# Designing an Antibody Surface for a Mixed Helical Site on SufBD

The target is SufBD protein, and the site is built mostly from helices. It poses a mixed chemical problem. Greasy side chains such as Leu145, Leu146 and Leu151 lie among charged ones: Glu108, Glu109 and Asp143 are acidic, while Arg70, Arg97, Lys101 and Arg122 are basic. A binder must cover the first group without leaving the second poorly matched.

Target sequence: MINEESVEMLVRQLRSPNNKVAYCALKSLVEASGQSDEVYHYMDTFIEMMSDQNSYVRTRGLTLIACNARWDEAGKIEKIIDEYLEHVTDEKPITARQCVKALAQVAEEKPQLTARISDALRHADLSKYTDSMRPLVQGDICDVLLTLNSLK

The binder is an antibody Fv, a VH and a VL domain, with each chain numbered sequentially from its first residue.

Starting binder: VH: QVHLVQSGAEVKKPGASVKVSCKASGYIPTVNFLHWVRQAPGQRLEWMGWIYGRRGNIRYSQKFQDRVTITRDTSASTAYMELSSLRSEDTAVYYCALHLFGSDTGSTVIWGQGTMVTVSS VL: DIVMTQSPDSLAVSLGERATINCKSSQNLLDSNGLIIALAWYQQKPGQPPKLLFYWTSNRASGVPDRFSGSGSGTDFTLTISSLQAEDVAVYYCHQQNSNPATFGGGTKVEIK

Folding the sequences together gives this model.
Amino acid sequence: MINEESVEMLVRQLRSPNNKVAYCALKSLVEASGQSDEVYHYMDTFIEMMSDQNSYVRTRGLTLIACNARWDEAGKIEKIIDEYLEHVTDEKPITARQCVKALAQVAEEKPQLTARISDALRHADLSKYTDSMRPLVQGDICDVLLTLNSLK
Amino acid sequence: QVHLVQSGAEVKKPGASVKVSCKASGYIPTVNFLHWVRQAPGQRLEWMGWIYGRRGNIRYSQKFQDRVTITRDTSASTAYMELSSLRSEDTAVYYCALHLFGSDTGSTVIWGQGTMVTVSS
Amino acid sequence: DIVMTQSPDSLAVSLGERATINCKSSQNLLDSNGLIIALAWYQQKPGQPPKLLFYWTSNRASGVPDRFSGSGSGTDFTLTISSLQAEDVAVYYCHQQNSNPATFGGGTKVEIK
């Protein structure tokens, strides 16, 4: 079980210049987010991370926002959903893939956002990605759209 | 690699209930559908319902909603489908199927081996 | 409910020859700009669960031989086996997830002539 002091330290580690440290912190926080709302208290930090110049930091932010959606009674995700959805076509295709995959979890916890998410996915312009990455992002989009359609 | 193992075949009388289990082993992604589908002898596959996601949201086919109950024990990685008020036309193979997405190789559906349920007087 | 109608009900084909299986939906399946229609094909051998061959109309599932191809749009969809092999003897089903409830076709039994 992770306590409040451990969560605060892990959140600070998300921006560590050591990628192994930051990744381990991400994994621990994702697991903790499934158990309680302790990680949700740092939601404003994760929202800030979405706009970081470093794509690894953006990806960690996007991931932690989605896995804390179940705790978001205050509606913080609704307020920033348009900014979140910009990352469906993030400049880094790996970040875009993680954003798209995370949107299924957001929609599960926030069914009122399903139409907005579906619209963004349907209109995503993937032409900027390489031939090796474009099919992977497109496949993720199709999988999430199938999920959203099945949940209707 | 995920594998689905279902409970064994059952013979039931009309009016009884049957509960089929489906145990998953291996890594299960956070977001998935677990479907229940049946196939009467010589007939097409027929969707009965699904259970989805961490919250365990459930949807039933309108045809079965009054008689089917889908449940899940996440600590045992096992889902259950119970069909009540059995009739002879419920004789079928019952499958669980796990729809996985987000794979680097594309969409995947993993099927259990099937459970034969025979309803006879 | 969307009715999926397959033709023919059964098909006998010589080894190495082409097998063509048709599936028609009772309603135009949604085709959105750049989106894929949720139309799948399954292979089922006696005593076995179905095996996914294609999803999104034409996307090949992992491990499916190149001789299989899927195509179509609107209401008309096709699964083709370009050179039938002995292991391809099975019943083939189309399946739509575009509208709830998801529905299966009646199946096409493929046999060796």

At the start, VH Tyr52 packs against Glu108, Thr147 and Leu151 of the target, VH Phe101 covers Asp143 and Thr147, and VL Trp56 lies over Cys142, Asp143 and Leu146. Structures and binding outcomes alike are computed from modeled complexes, not measured. Each change below is made on the working design, the best found so far.

## Y52H in VH

With Y52H, the predicted affinity of the binder for the target falls sharply. Tyr52, in CDR-H2, packs on Glu108, Thr147 and Leu151; the model finds no reliable placement for His52. Histidine is aromatic too, but smaller and more polar, which probably suits Leu151 less well. The starting binder remains the working design.

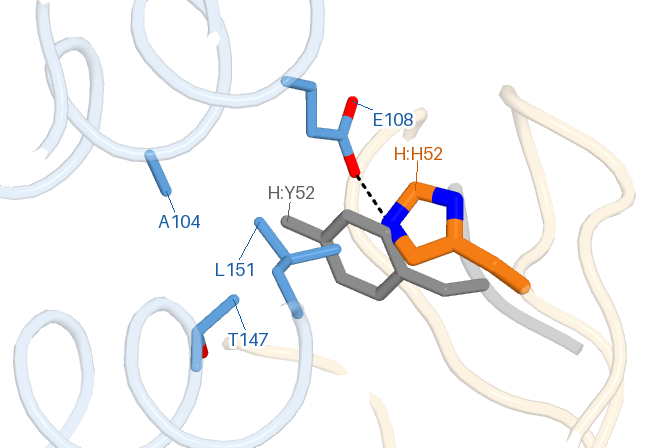
Y52H in VH, with the old side chain in gray, the new one in orange, and target residues Ala104, Glu108, Thr147 and Leu151 in blue. Dashes in these pictures mark polar contacts in a single prediction; the description keeps to bonds found in a majority of the models.

## Y52D in VH

Against the working design, Y52D is predicted to leave a much poorer binder. The same three contacts are at stake, and again the new side chain has no dependable modeled position. Aspartate has no ring to pack and brings a negative charge towards Glu108, a likely source of repulsion. The working design is unchanged.

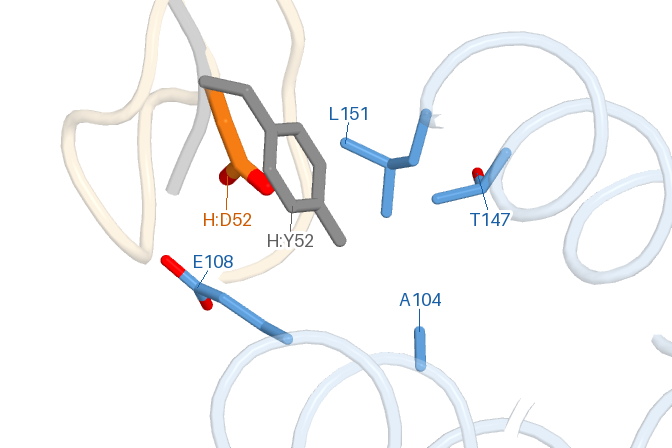
Y52D in VH, laid onto the earlier design's pose, with target residues Ala104, Glu108, Thr147 and Leu151.

## Y52N and R54H in VH

Together, Y52N and R54H are predicted to render the binder far less potent than the working design. Tyr52 supplies its usual packing, while the backbone of Arg54 hydrogen-bonds to Glu108. Neither replacement is placed with confidence. Asparagine is small and polar, so lost packing is a plausible cause, but the pair cannot show how much each change contributes. Neither is kept.

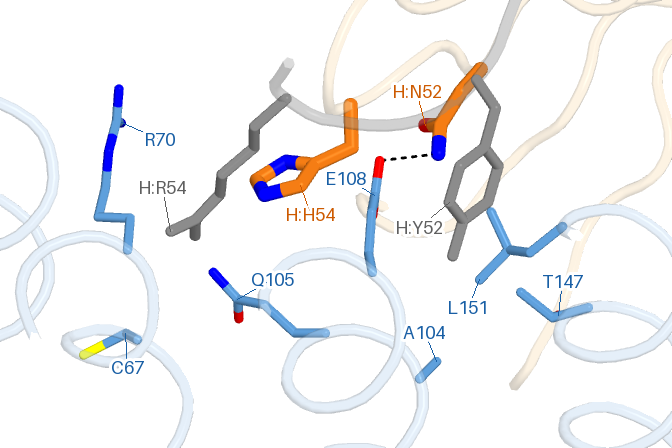
Y52N and R54H in VH, with target residues Cys67, Arg70, Ala104, Gln105, Glu108, Thr147 and Leu151.

## Y52F and S107T in VH

Against the working design, the variant with Y52F and S107T roughly ties on predicted affinity. Phe52 packs on Glu108, Thr147 and Leu151 just as Tyr52 does. In CDR-H3, Ser107 makes only slight contact with Asp143, whereas Thr107 hydrogen-bonds to it. The ring at 52 seems to matter more than its hydroxyl, though the partner change could mask a small loss. The working design stays as it was.

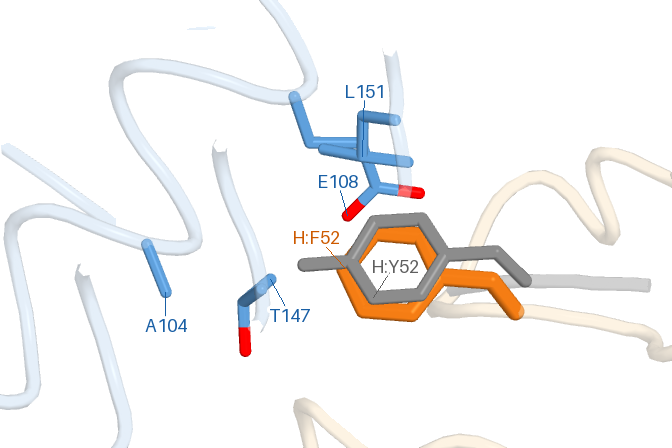
Y52F in VH, with target residues Ala104, Glu108, Thr147 and Leu151.

## A38Y in VL

The A38Y form of the binder is predicted to grip the target more tightly. Ala38, in CDR-L1, only grazes Leu146; Tyr38 packs on Leu145, Leu146 and Asn149. Nearby, VL Asn33 gains a hydrogen bond to Gln138, and VL Ile37 packs on Cys142 and Leu145. The backbone hydrogen bonds from VH Arg54 and Arg55 to Glu108 disappear. The larger aromatic surface over the leucines probably outweighs that loss. A38Y is carried forward in the new working design.

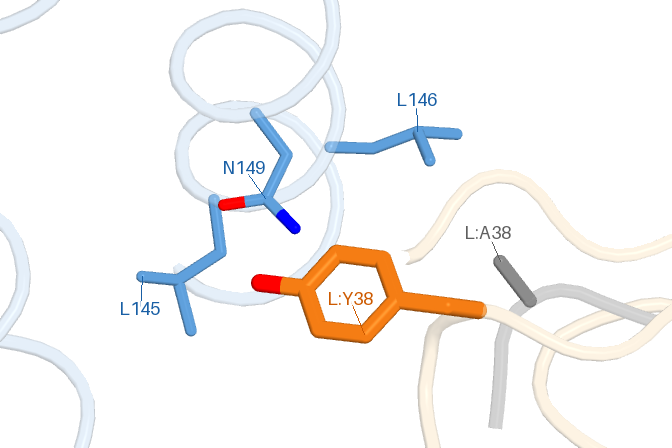
A38Y in VL, with target residues Leu145, Leu146 and Asn149.

## Y52S in VH

With Y52S, predicted affinity falls steeply. Tyr52 still packs on Glu108, Thr147 and Leu151 in the new working design, and Ser52 has no trustworthy modeled placement. Serine is too small to replace the surface of a tyrosine ring, which likely explains the drop. Tyr52 stays.

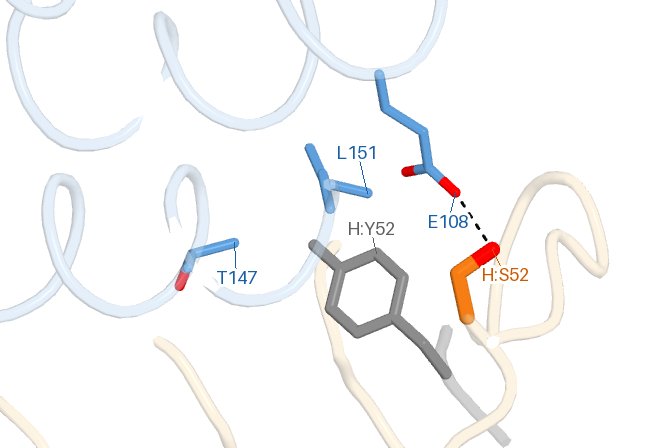
Y52S in VH, with target residues Glu108, Thr147 and Leu151.

## F101L in VH and P101S in VL

Against the working design, F101L in VH with P101S in VL is predicted to give a poorer binder. VH Phe101, in CDR-H3, packs on Asp143 and Leu146; Leu101 keeps only Asp143. VL residue 101 has no steady target contact before or after. The modeled pose also shifts, and VH Phe33 and Trp50 lose their packing on Leu151. Leucine's smaller, non-aromatic side chain may cover the site less well, but the paired change leaves that unproven. Both are dropped.

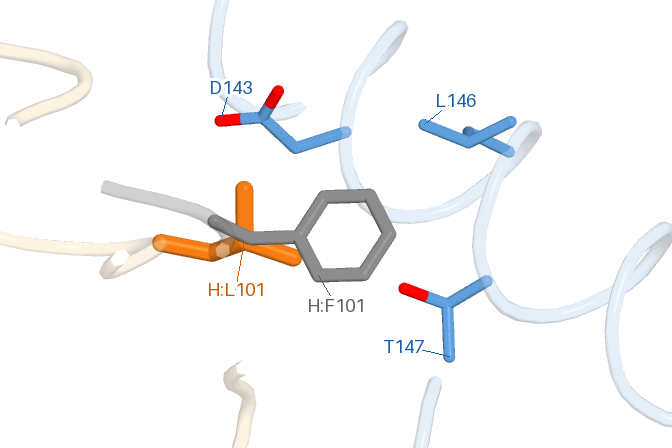
F101L in VH, with target residues Asp143, Leu146 and Thr147.

## Y52P in VH and N100D in VL

The combination of Y52P in VH and N100D in VL is predicted to render the binder much less potent. Pro52 makes only a light contact with Ser150, in place of Tyr52's packing. In CDR-L3, Asn100 hydrogen-bonds to the backbone of Ser150 and Lys152, while Asp100 holds no steady contact. A new salt bridge from VH Arg54 to Glu108 does not rescue the design. Both changes remove contacts, so the blame cannot be divided. The working design stands.

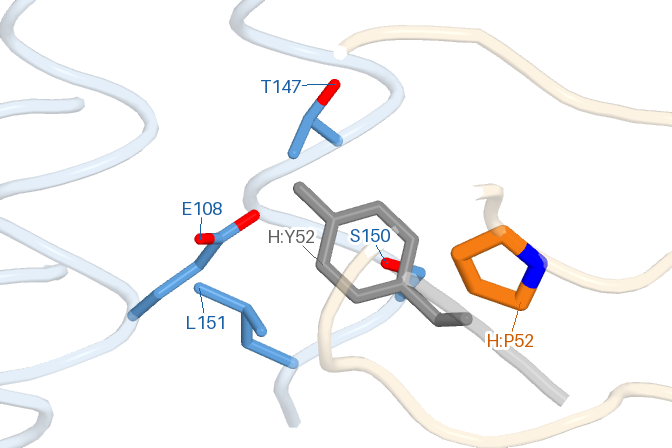
Y52P in VH, with target residues Glu108, Thr147, Ser150 and Leu151.

## R59S in VH and I37D in VL

Against the working design, R59S in VH with I37D in VL comes out about level on predicted affinity. Arg59 gives up hydrogen bonds to the backbone of Leu151 and Lys152, and Ile37 gives up packing on Cys142 and Leu145. Neither replacement holds a steady contact. Neighboring VL residues Leu35 and Ile36 now pack on Leu145 and Cys142 respectively, which may compensate. Neither change is adopted.

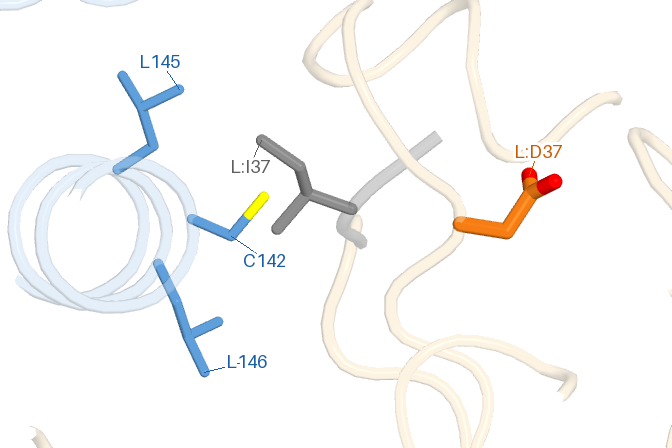
I37D in VL, with target residues Cys142, Leu145 and Leu146.

## W56I in VL

The W56I form of the binder is predicted to grip the target less tightly. Trp56, in CDR-L2, packs on Gly139 and Cys142; Ile56 reaches only Cys142. VH Phe101 also leaves Leu146, though it gains packing on Ala104 and Val144. Isoleucine is greasy but smaller than tryptophan, so reduced coverage is the likely reason. Trp56 is retained.

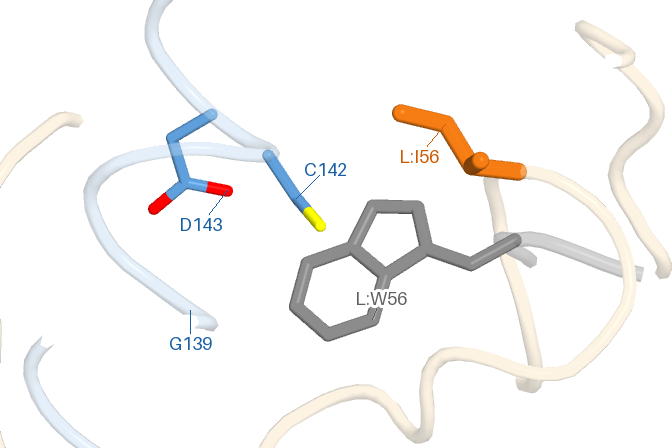
W56I in VL, with target residues Gly139, Cys142 and Asp143.

## N33D in VL

With N33D, the predicted affinity of the binder falls. Asn33, in CDR-L1, hydrogen-bonds to Gln138 and to the backbone of Ala124. Asp33 exchanges these for a salt bridge with Arg122, an apparently sensible charge pairing. Yet the pose shifts, VH Phe101 loses Leu146, and VL Ile37 loses Cys142 and Leu145. The new ion pair may not repay those losses. Asn33 stays.

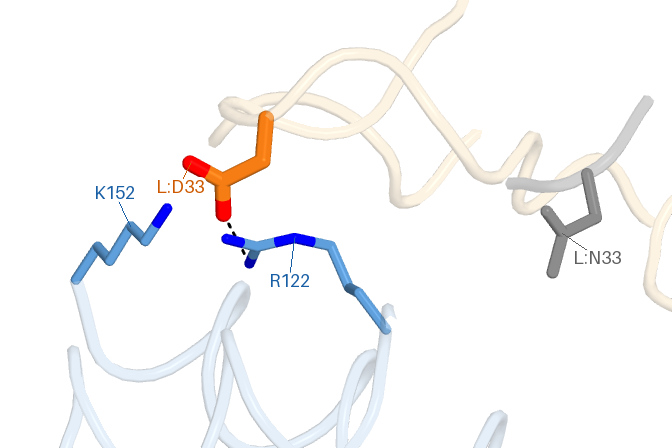
N33D in VL, with the old binder laid onto the new pose and target residues Arg122 and Lys152.

## V31D in VH and I36V in VL

Against the working design, V31D in VH with I36V in VL is predicted to yield a better binder. Neither position, in CDR-H1 and CDR-L1 respectively, has a steady target contact before or after, and VL Tyr38 even loses its packing on Leu145. The contacts do not explain the gain, nor can it be assigned to either change. Both enter the new working design.

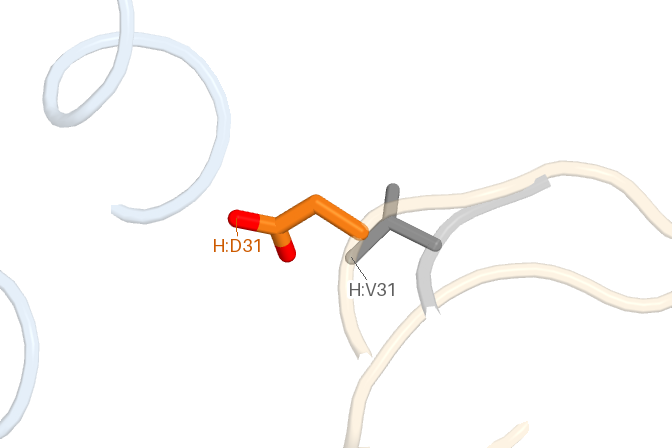
V31D in VH, with no target residue close enough to be drawn.

## N57R in VH

N57R is predicted to render the binder more potent than the working design. Asn57, in CDR-H2, hydrogen-bonds to Glu108. Arg57 instead hydrogen-bonds to the backbone of Leu151 and packs on that residue, while VH Ser107 loses its hydrogen bond to Asp143. Arginine's long side chain can combine polar and greasy contact, a likely advantage here. N57R joins the working design.

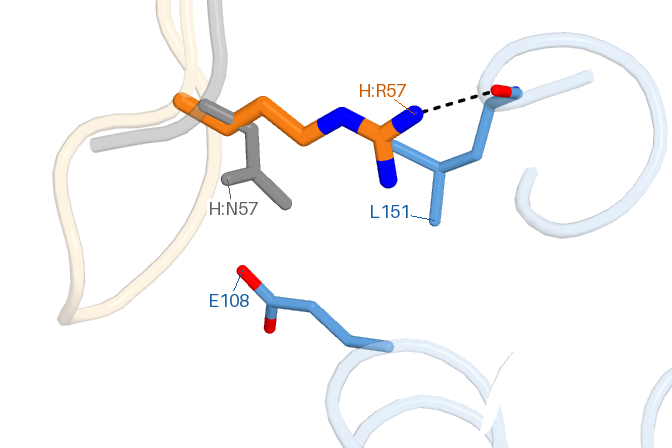
N57R in VH, with target residues Glu108 and Leu151.

## F101P in VH and V36L in VL

Against the working design, the variant with F101P in VH and V36L in VL loses heavily on predicted affinity. Phe101 packs on Asp143 and Leu146; Pro101 merely brushes Asp143. VL Val36 packs on Cys142, whereas Leu36 moves to Leu145. Loss of the aromatic ring is a plausible cause, but the two effects are not separated. Neither change is kept.

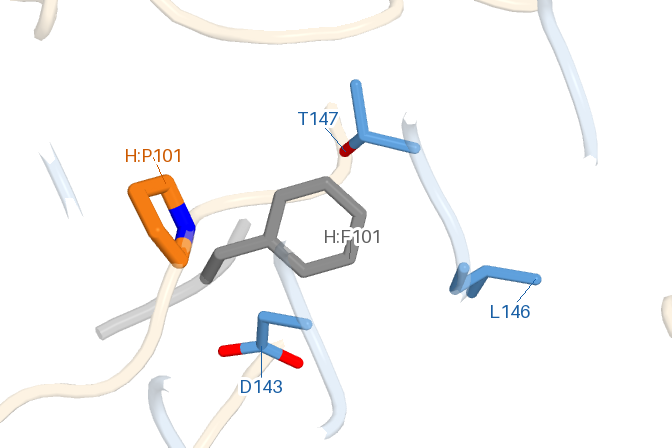
F101P in VH, with target residues Asp143, Leu146 and Thr147.

## The resulting design

The best design carries A38Y and I36V in VL, and V31D and N57R in VH. It is predicted to bind far better than the starting binder.

Best design: VH: QVHLVQSGAEVKKPGASVKVSCKASGYIPTDNFLHWVRQAPGQRLEWMGWIYGRRGRIRYSQKFQDRVTITRDTSASTAYMELSSLRSEDTAVYYCALHLFGSDTGSTVIWGQGTMVTVSS VL: DIVMTQSPDSLAVSLGERATINCKSSQNLLDSNGLVIYLAWYQQKPGQPPKLLFYWTSNRASGVPDRFSGSGSGTDFTLTISSLQAEDVAVYYCHQQNSNPATFGGGTKVEIK

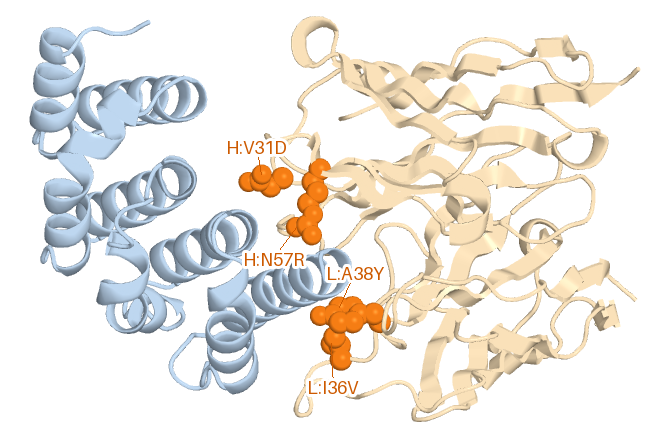
The whole final complex, with the target in pale blue, the binder in pale orange, and the side chains that differ from the start as orange spheres.

## What this target wants from a binder

The predictions favor a large aromatic ring at VH 52, against Glu108, Thr147 and Leu151. Tyrosine serves, and phenylalanine appears to; histidine, aspartate and serine each fail badly alone, and asparagine and proline fail in pairs. They also favor tryptophan over isoleucine at VL 56, and tyrosine over alanine at VL 38, beside Leu146. Phenylalanine looks best at VH 101, though both replacements were tested with partners.

Around this greasy core, arginine at VH 57 is favored for its contacts with Leu151. Asparagine is preferred to aspartate at VL 33, a caution against assuming that a new salt bridge must help. VH 59 and VL 37 tolerate a joint change, which does not prove either is dispensable alone. The benefit of V31D with I36V remains unexplained. Above all, the predictions advise against small or strongly polar side chains at VH 52.